# Mutating a minibinder against a Hymenobacter peptidyl-prolyl cis-trans isomerase

The target is a peptidyl-prolyl cis-trans isomerase from Hymenobacter.

Target sequence: MVFRFSSPVLASASRKAGSALLLLAPLFFAACNGSDIDIDELNAQALKRQKQVRQADSLAITKYIADSSFMASRQPSGLYIVRKVAGTGDQPRPNQVVSVVYRGTLLNNVQFDKSSIGPDGNPVPISFAIGTGRVIAGWEEGIGLMRKGEKAILLIPSELAYGPKGAGNVIPPDAPLRFDVELTNIQ

Starting binder: DEVKFEVEASKNELDNGYDEYTLKVKATKNGKTANYPFIFYKDKDDDDDEEYEFLFPFQGKLYVLTVQ

Predicted complex (target, then binder):
């Protein structure tokens, strides 16, 4: 393993790295530069926009982590995990049914969803088969890395959540999300 | 006044195709220390190009440990 330490400067949206991406890229028009529409140029523009959203999500999440004084880990996918209460046993295997209690918020802490409350006043878990595409990709990965009884916060970049479409009237396009999750059971 | 970092890493091989890693990060500045334990799981078949990051607050700043 190779270890490297850094201390990122907490950046506002005005930091030069983000601003430098805007200097000349908006001036590239494939139709202006040639006799034909260049499919490779259209694909390059889409990839650039995807990288811009990834960078914006990463900055928003790391600012949120800093403002919250969280201790967190980042997966290669861009998923961030804040482990709160340790679990026991093994992680879920593909196709096992997991039961999860959750609360979902935007990074401004506006709640958009949570587990229902049962007659005993306790949250009612939802269940799904892990690895079957029934939930957003950030849940598939994040809950798959948890153990039974574990409580964690998943900070999910938009591409692992609802992406450019968002969800209904409550999750805007390109929104990173916070989920407080408890893995209550693995079947 | 420079921050000093120490990392201890251990590996536990699991029977499910993953390895479990424990990282113990120690940060020291001006004679004061803090310890940050991390656990992460790495697929045994993952290539060496994947990066994991571990974020921890120390004395009002956020620090990042990058592991590859």
């Amino acid at each position: 393993m190779v270890f490297r330490f850094s201390s990122p400067v907490l950046a506002s949206a005005s930091r030069k790295a983000g601003s430098a991406l805007l200097l000349l890229a908006p001036l590239f028009f494939a139709a202006c530069n040639g006799s034909d529409i260049d499919i490779d140029e259209l694909n390059a523009q889409a990839l650039k926009r995807q990288k811009q959203v990834r960078q914006a999500d990463s900055l928003a999440i790391t600012k949120y982590i800093a403002d919250s004084s969280f201790m967190a880990s980042r997966q290669p996918s861009g998923l961030y995990i804040v482990r709160k209460v340790a679990g026991t046993g093994d992680q879920p295997r593909p196709n096992q049914v997991v039961s999860v209690v959750y609360r979902g918020t935007l990074l401004n802490n506006v709640q958009f969803d949570k587990s229902s409350i049962g007659p005993d006043g306790n949250p009612v878990p939802i269940s799904f088969a892990i690895g079957t595409g029934r939930v957003i990709a950030g849940w598939e990965e994040g809950i798959g890395l948890m153990r039974k009884g574990e409580k964690a916060i998943l900070l999910i970049p938009s591409e692992l959540a609802y992406g450019p479409k968002g969800a209904g009237n409550v999750i805007p396009p390109d929104a990173p999300l916070r989920f407080d999750v408890e893995l209550t059971n693995i079947q | 006044d420079e921050v000093k970092f120490e990392v201890e890493a251990s590996k536990n091989e699991l029977d499910n195709g993953y390895d479990e890693y424990t990282l113990k990060v120690k940060a020291t500045k001006n004679g004061k220390t803090a310890n940050y334990p991390f656990i992460f799981y790495k697929d045994k078949d993952d290539d060496d190009d994947e990066e994991y990051e571990f974020l921890f607050p120390f004395q009002g700043k956020l620090y990042v440990l990058t592991v590859q």

None of these binders has been made or tested; every structure and binding outcome is computed.

## The binder's third strand and its neighbors

Step 1. Binder Tyr18 grazes target Gln91, Tyr41 rests on Gln91 and hydrogen-bonds to target Arg147, and Tyr52 lies against target Gln75 and Pro76. Combining p.Tyr18Phe, p.Tyr41Ala and p.Tyr52Thr would impair recognition. True?

Prediction: True, and severely. No reliable binding arrangement emerges. Removing two contacting rings may explain this, but no single mutation can be blamed. The starting binder remains the parent, the design to which mutations are added.

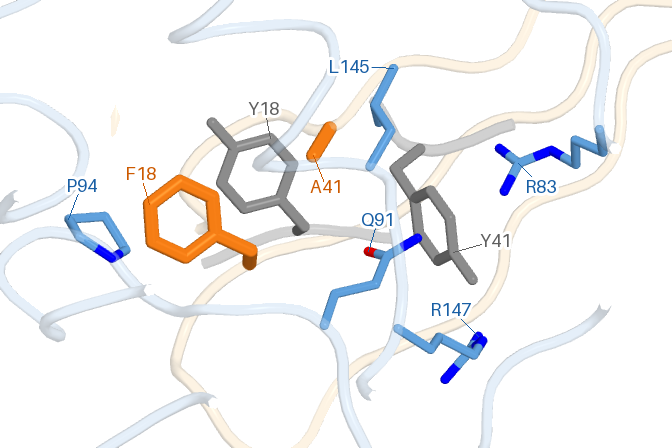
Binder p.Tyr41Ala and p.Tyr18Phe near target Gln91, Leu145 and Arg147, with old side chains gray, new ones orange and target residues blue. The close-ups each come from a single predicted structure, whose polar contacts are dashed; a bond that most other predictions lack is treated as absent in the text.

Step 2. Binder Phe40 sits against target Met1. Is binding gained or reduced with p.Phe40Ile?

Prediction: Greatly reduced, so the parent stays. The binder cannot be placed with confidence. Isoleucine branches close to the backbone and may fit this site poorly.

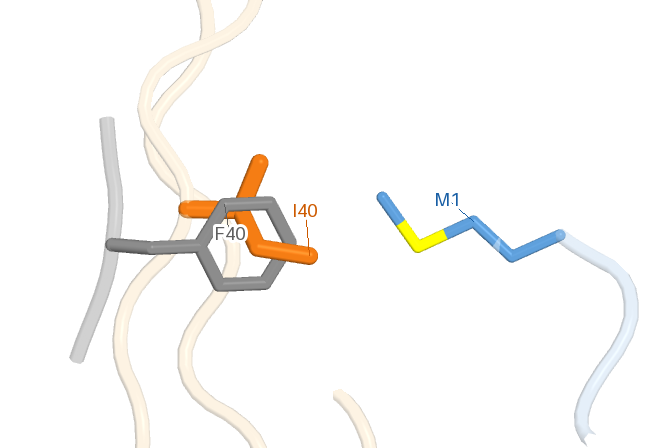
Binder p.Phe40Ile beside target Met1.

Step 3. Binder Ile39 only brushes target Arg83. Is p.Ile39Pro tolerated without loss of affinity?

Prediction: Yes, and modelled affinity even improves, making this the parent. Proline touches Arg83 just as lightly, while binder Phe40 loses contact with target Met1. These contacts do not explain the gain.

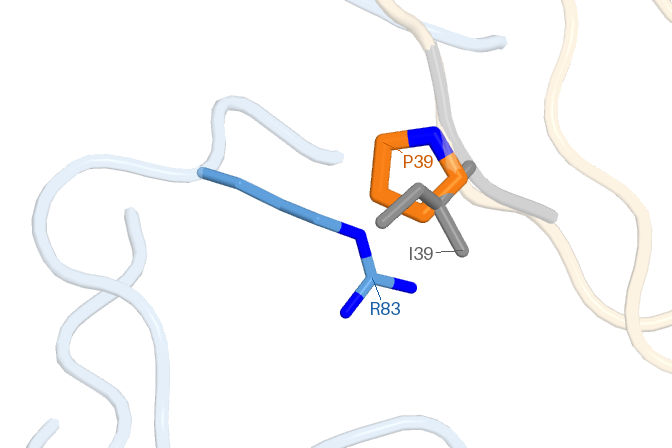
Binder p.Ile39Pro beside target Arg83.

Step 4. Binder Pro37 scarcely reaches target Met71. Say we engineer in p.Pro37Lys. Gain, loss, or no real change in binding?

Prediction: Gain, and the mutation is kept. Lysine also makes little contact with Met71. The benefit may lie within the binder, whose strand gains a backbone NH that proline lacks.

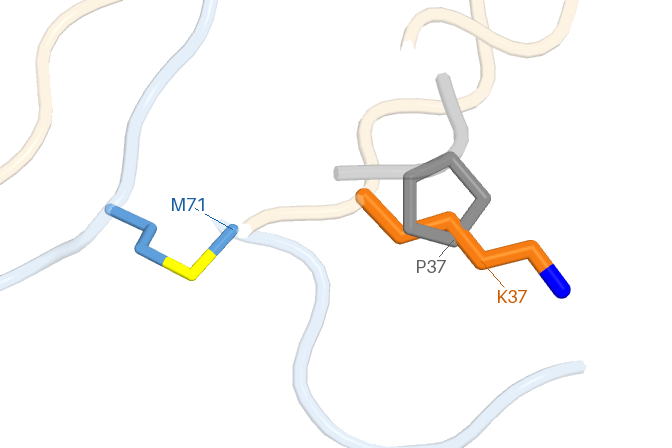
Binder p.Pro37Lys beside target Met71.

## The binder's fourth strand and the target's arginines

Step 5. Binder Phe54 leans on target Ser73. The mutation p.Phe54Val would impair recognition. True?

Prediction: True, recognition suffers and the parent stands. Valine only skims target Ala72 and Ser73, and binder Phe38 loses its contact with Ala72. The smaller side chain probably leaves this patch underfilled.

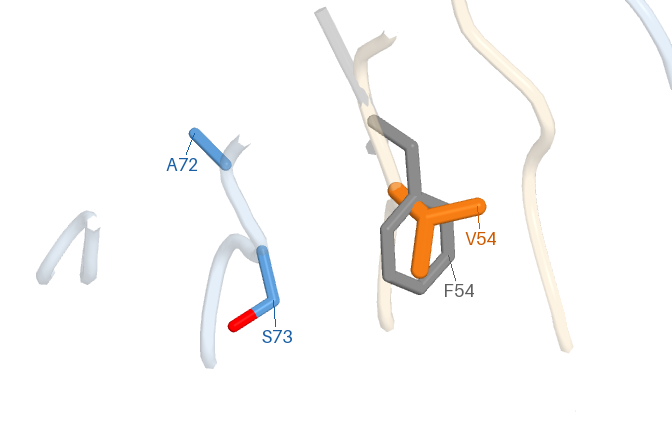
Binder p.Phe54Val near target Ala72 and Ser73.

Step 6. Binder Phe40 and Asp46 have no consistent target contact. Binder Leu55 nestles against target Ile65, Ala72 and Tyr80, sharing a backbone hydrogen bond with Ala72. Is binding gained or reduced with p.Phe40Leu, p.Asp46Ala and p.Leu55Tyr together?

Prediction: Gained, and all three enter the parent. Leu40 meets target Met1, while Ala46 remains unengaged. Tyr55 keeps the Ala72 and Tyr80 interactions, trades Ile65 for target Pro8 and Thr62, and hydrogen-bonds to target Arg15, which also gains a salt bridge with binder Glu53. A ring tipped with a hydroxyl plausibly suits this partly polar site, though its contribution is not isolated.

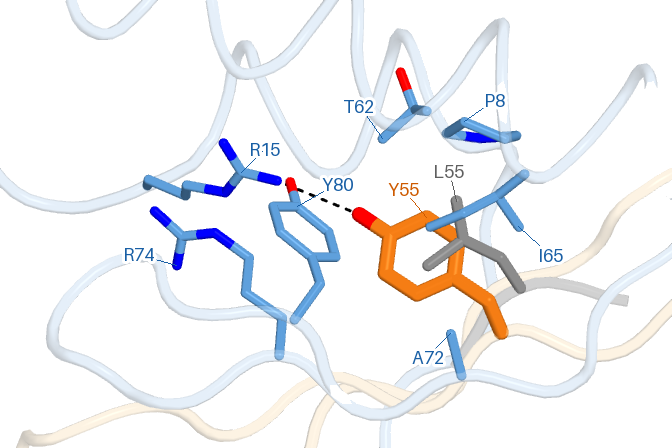
Binder p.Leu55Tyr among target Pro8, Arg15, Thr62, Ile65, Ala72 and Tyr80.

Step 7. Binder Tyr41 now lies against target Gln91 and Leu145 and hydrogen-bonds to Arg147. Is p.Tyr41Glu tolerated without loss of affinity?

Prediction: No, computed affinity drops, and tyrosine stays. Glutamate forms a salt bridge with Arg147, hydrogen-bonds to Gln91 and still touches Leu145. However, binder Tyr18 and Leu40 lose their respective contacts with target Leu145 and Met1. The new charge pair apparently cannot repay the lost packing.

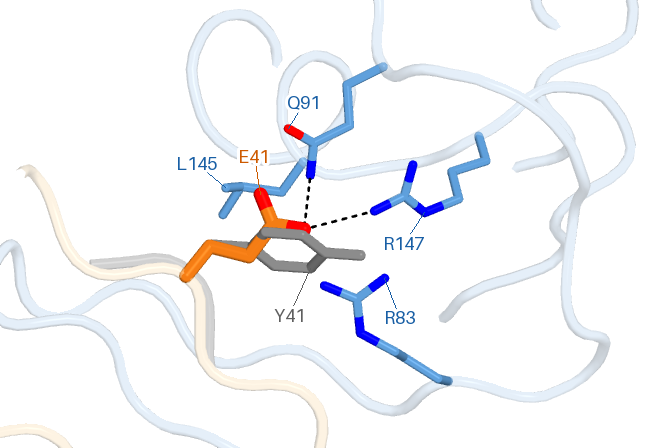
Binder p.Tyr41Glu near target Gln91, Leu145 and Arg147.

Step 8. Binder Glu51, in a loop, forms a salt bridge with target Arg4. Say we introduce p.Glu51Asp. Gain, loss, or no real change?

Prediction: Loss, so Glu51 is retained. Aspartate makes only glancing contacts with target Arg4, Lys16 and Arg74 through Pro76. It has the same charge but, one methylene shorter, probably cannot reach far enough to hold the bridge.

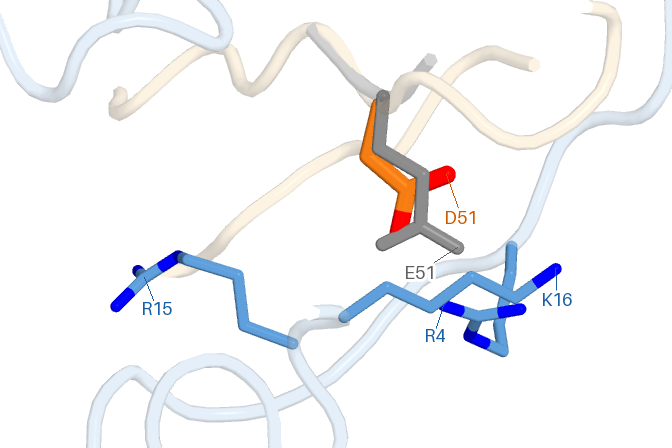
Binder p.Glu51Asp near target Arg4, Arg15 and Lys16.

Step 9. Binder Glu53 forms a salt bridge with target Arg15 and lies against target Arg74, their backbones hydrogen-bonded. The mutation p.Glu53Asp would impair recognition. True?

Prediction: True, and the parent is unchanged. Aspartate preserves all these interactions, although binder Val64 loses contact with target Ser7. The contacts offer little explanation; perhaps the shorter side chain strains the fit.

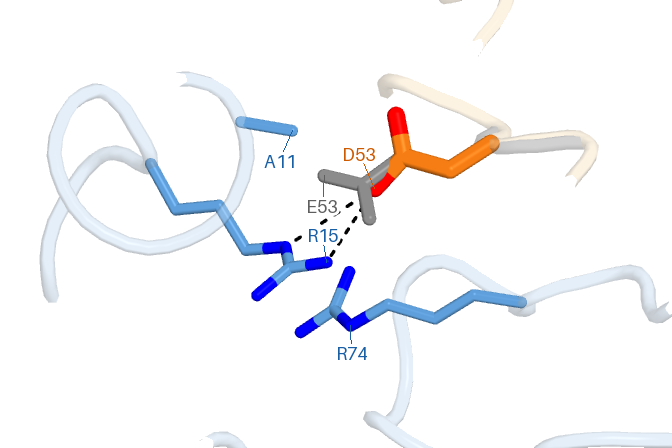
Binder p.Glu53Asp near target Ala11, Arg15 and Arg74.

## Around target Ser69 and Met1

Step 10. Binder Pro57 rests on target Ser69. Is binding gained or reduced with p.Pro57Lys?

Prediction: Sharply reduced, so proline stays. Lysine hydrogen-bonds to Ser69 and the backbone of target Ala66, but binder Tyr36, Glu53 and Tyr55 lose their respective interactions with target Met71, Arg15 and Pro8. Proline's constrained backbone may help position the whole strand.

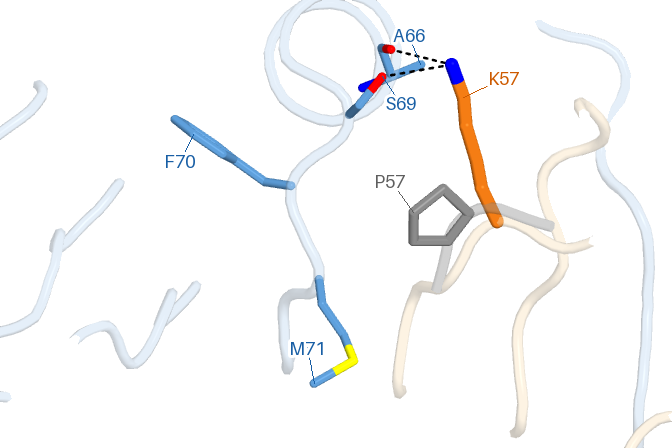
Binder p.Pro57Lys near target Ala66, Ser69, Phe70 and Met71.

Step 11. Binder Leu40 touches target Met1. Is p.Leu40Gln tolerated without loss of affinity?

Prediction: Yes, expected affinity is about the same, and the parent keeps leucine. Glutamine hydrogen-bonds to target Gln75 instead. Binder Asp15 and Asn16 engage target Arg93, while the bonds from binder Glu53 and Tyr55 to target Arg15 disappear, so gains and losses may cancel. Unlike isoleucine, tried in an earlier parent, neither leucine nor glutamine branches next to the backbone.

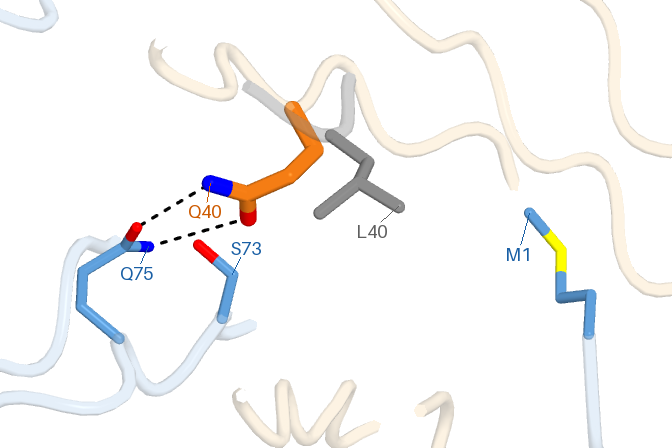
Binder p.Leu40Gln near target Met1, Ser73 and Gln75.

## The binder's fourth strand and the wider sheet

Step 12. Binder Pro39 now sits against target Arg83, Glu53 engages target Arg15 and Arg74, and Phe54 covers target Ser73. Say we combine p.Pro39Arg, p.Glu53Leu and p.Phe54Leu. Gain, loss, or no real change?

Prediction: A large loss, and none is kept. No dependable complex results. Placing a positive charge beside Arg83, removing a salt bridge and giving up a ring could each contribute.

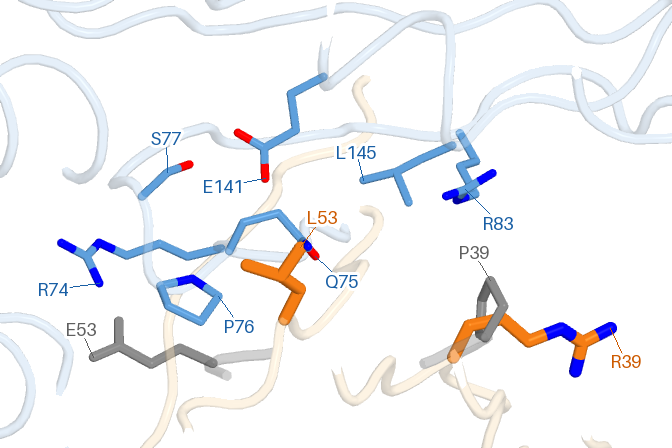
Binder p.Glu53Leu and p.Pro39Arg, overlaid on the parent's pose, near target Arg74 and Arg83.

Step 13. Binder Ala9 grazes target Met1 and Phe3, Glu53 holds target Arg15 and Arg74, and Gln68 shares a backbone hydrogen bond with target Val2. Together, p.Ala9Leu, p.Glu53Tyr and p.Gln68Trp would impair recognition. True?

Prediction: True, by a wide margin, and the parent stands. Leu9 and Trp68 add packing along target Met1 through Arg4, and Tyr53 retains Arg74. Yet target Arg15 loses its bonds to binder positions 53 and 55, and Arg4 loses its bridge to binder Glu51. The extra hydrophobic contact seems a poor substitute for these polar links.

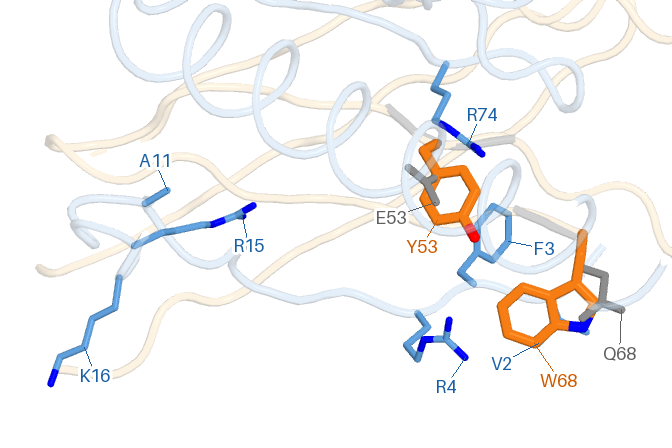
Binder p.Glu53Tyr and p.Gln68Trp near target Val2, Phe3, Arg4, Arg15 and Arg74.

Step 14. Binder Pro57 still contacts target Ser69. Is binding gained or reduced with p.Pro57Asp?

Prediction: Greatly reduced, and the mutation is dropped. The binder finds no convincing position on the target. Since both charges fare badly here, losing proline's shape is a plausible shared cause.

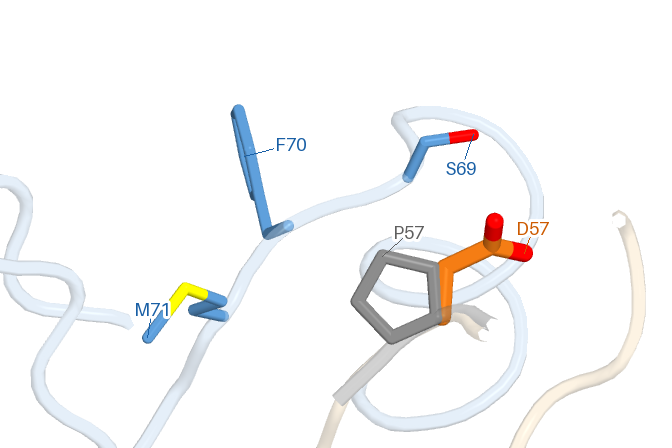
Binder p.Pro57Asp, overlaid on the parent's pose, near target Ser69, Phe70 and Met71.

Step 15. Binder Val25 touches target Phe5, Tyr52 lies against target Gln75 and Pro76, and Glu53 pairs with target Arg15 and Arg74. Are p.Val25Met, p.Tyr52Asp and p.Glu53Thr tolerated together without loss of affinity?

Prediction: No, modelled affinity falls steeply, and the parent remains. There is no trustworthy bound structure to inspect. Crowding near Phe5, the missing ring or the lost charge at position 53 could be responsible.

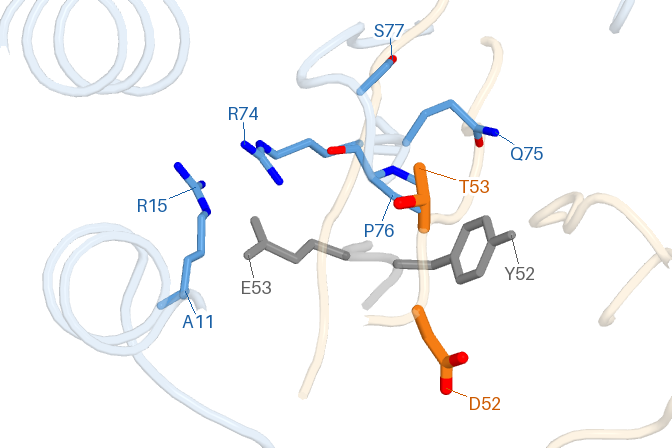
Binder p.Glu53Thr and p.Tyr52Asp, overlaid on the parent's pose, near target Arg15, Arg74, Gln75 and Pro76.

## The whole interface

The best design comes from step 6 and carries p.Pro37Lys, p.Ile39Pro, p.Phe40Leu, p.Asp46Ala and p.Leu55Tyr. It is predicted to bind far better than the starting binder, with a confidently modelled interface.

Final binder: DEVKFEVEASKNELDNGYDEYTLKVKATKNGKTANYKFPLYKDKDADDDEEYEFYFPFQGKLYVLTVQ

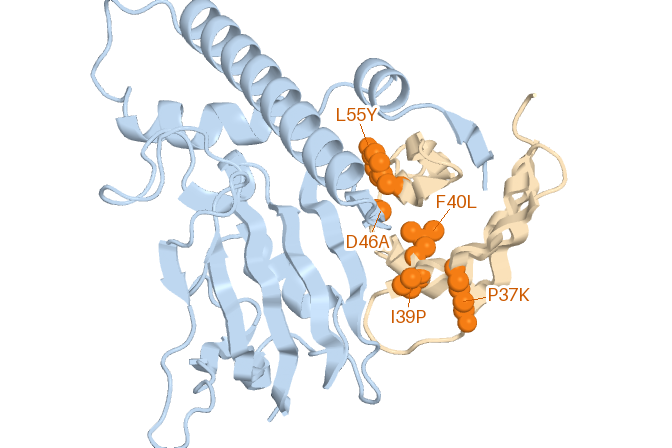
The final complex, with the target pale blue, the binder pale orange and side chains that differ from the start as orange spheres.

The predictions favor a binder that pairs backbones with two target segments: binder Val64, Thr66 and Gln68 with target Ser6, Arg4 and Val2, and binder Glu53 and Tyr55 with target Arg74 and Ala72. Hydrophobic binder residues 5, 7, 25, 56, 65 and 67 cover the patch around target Phe3 and Phe5, though none is varied alone.

On the binder, they favor full-length glutamates at 51 and 53 facing target Arg4 and Arg15, aromatic rings at 41 and 54, and proline at 57. Tyr55 and Leu40 belong to a favorable combination, with glutamine also accepted at 40. Lys37 and Pro39 help for reasons their contacts leave unclear.

The predictions argue against shortening those glutamates, replacing those rings with smaller side chains, and placing isoleucine at 40 or a charge at 57. They also disfavor adding local contacts at the expense of established packing and salt bridges elsewhere.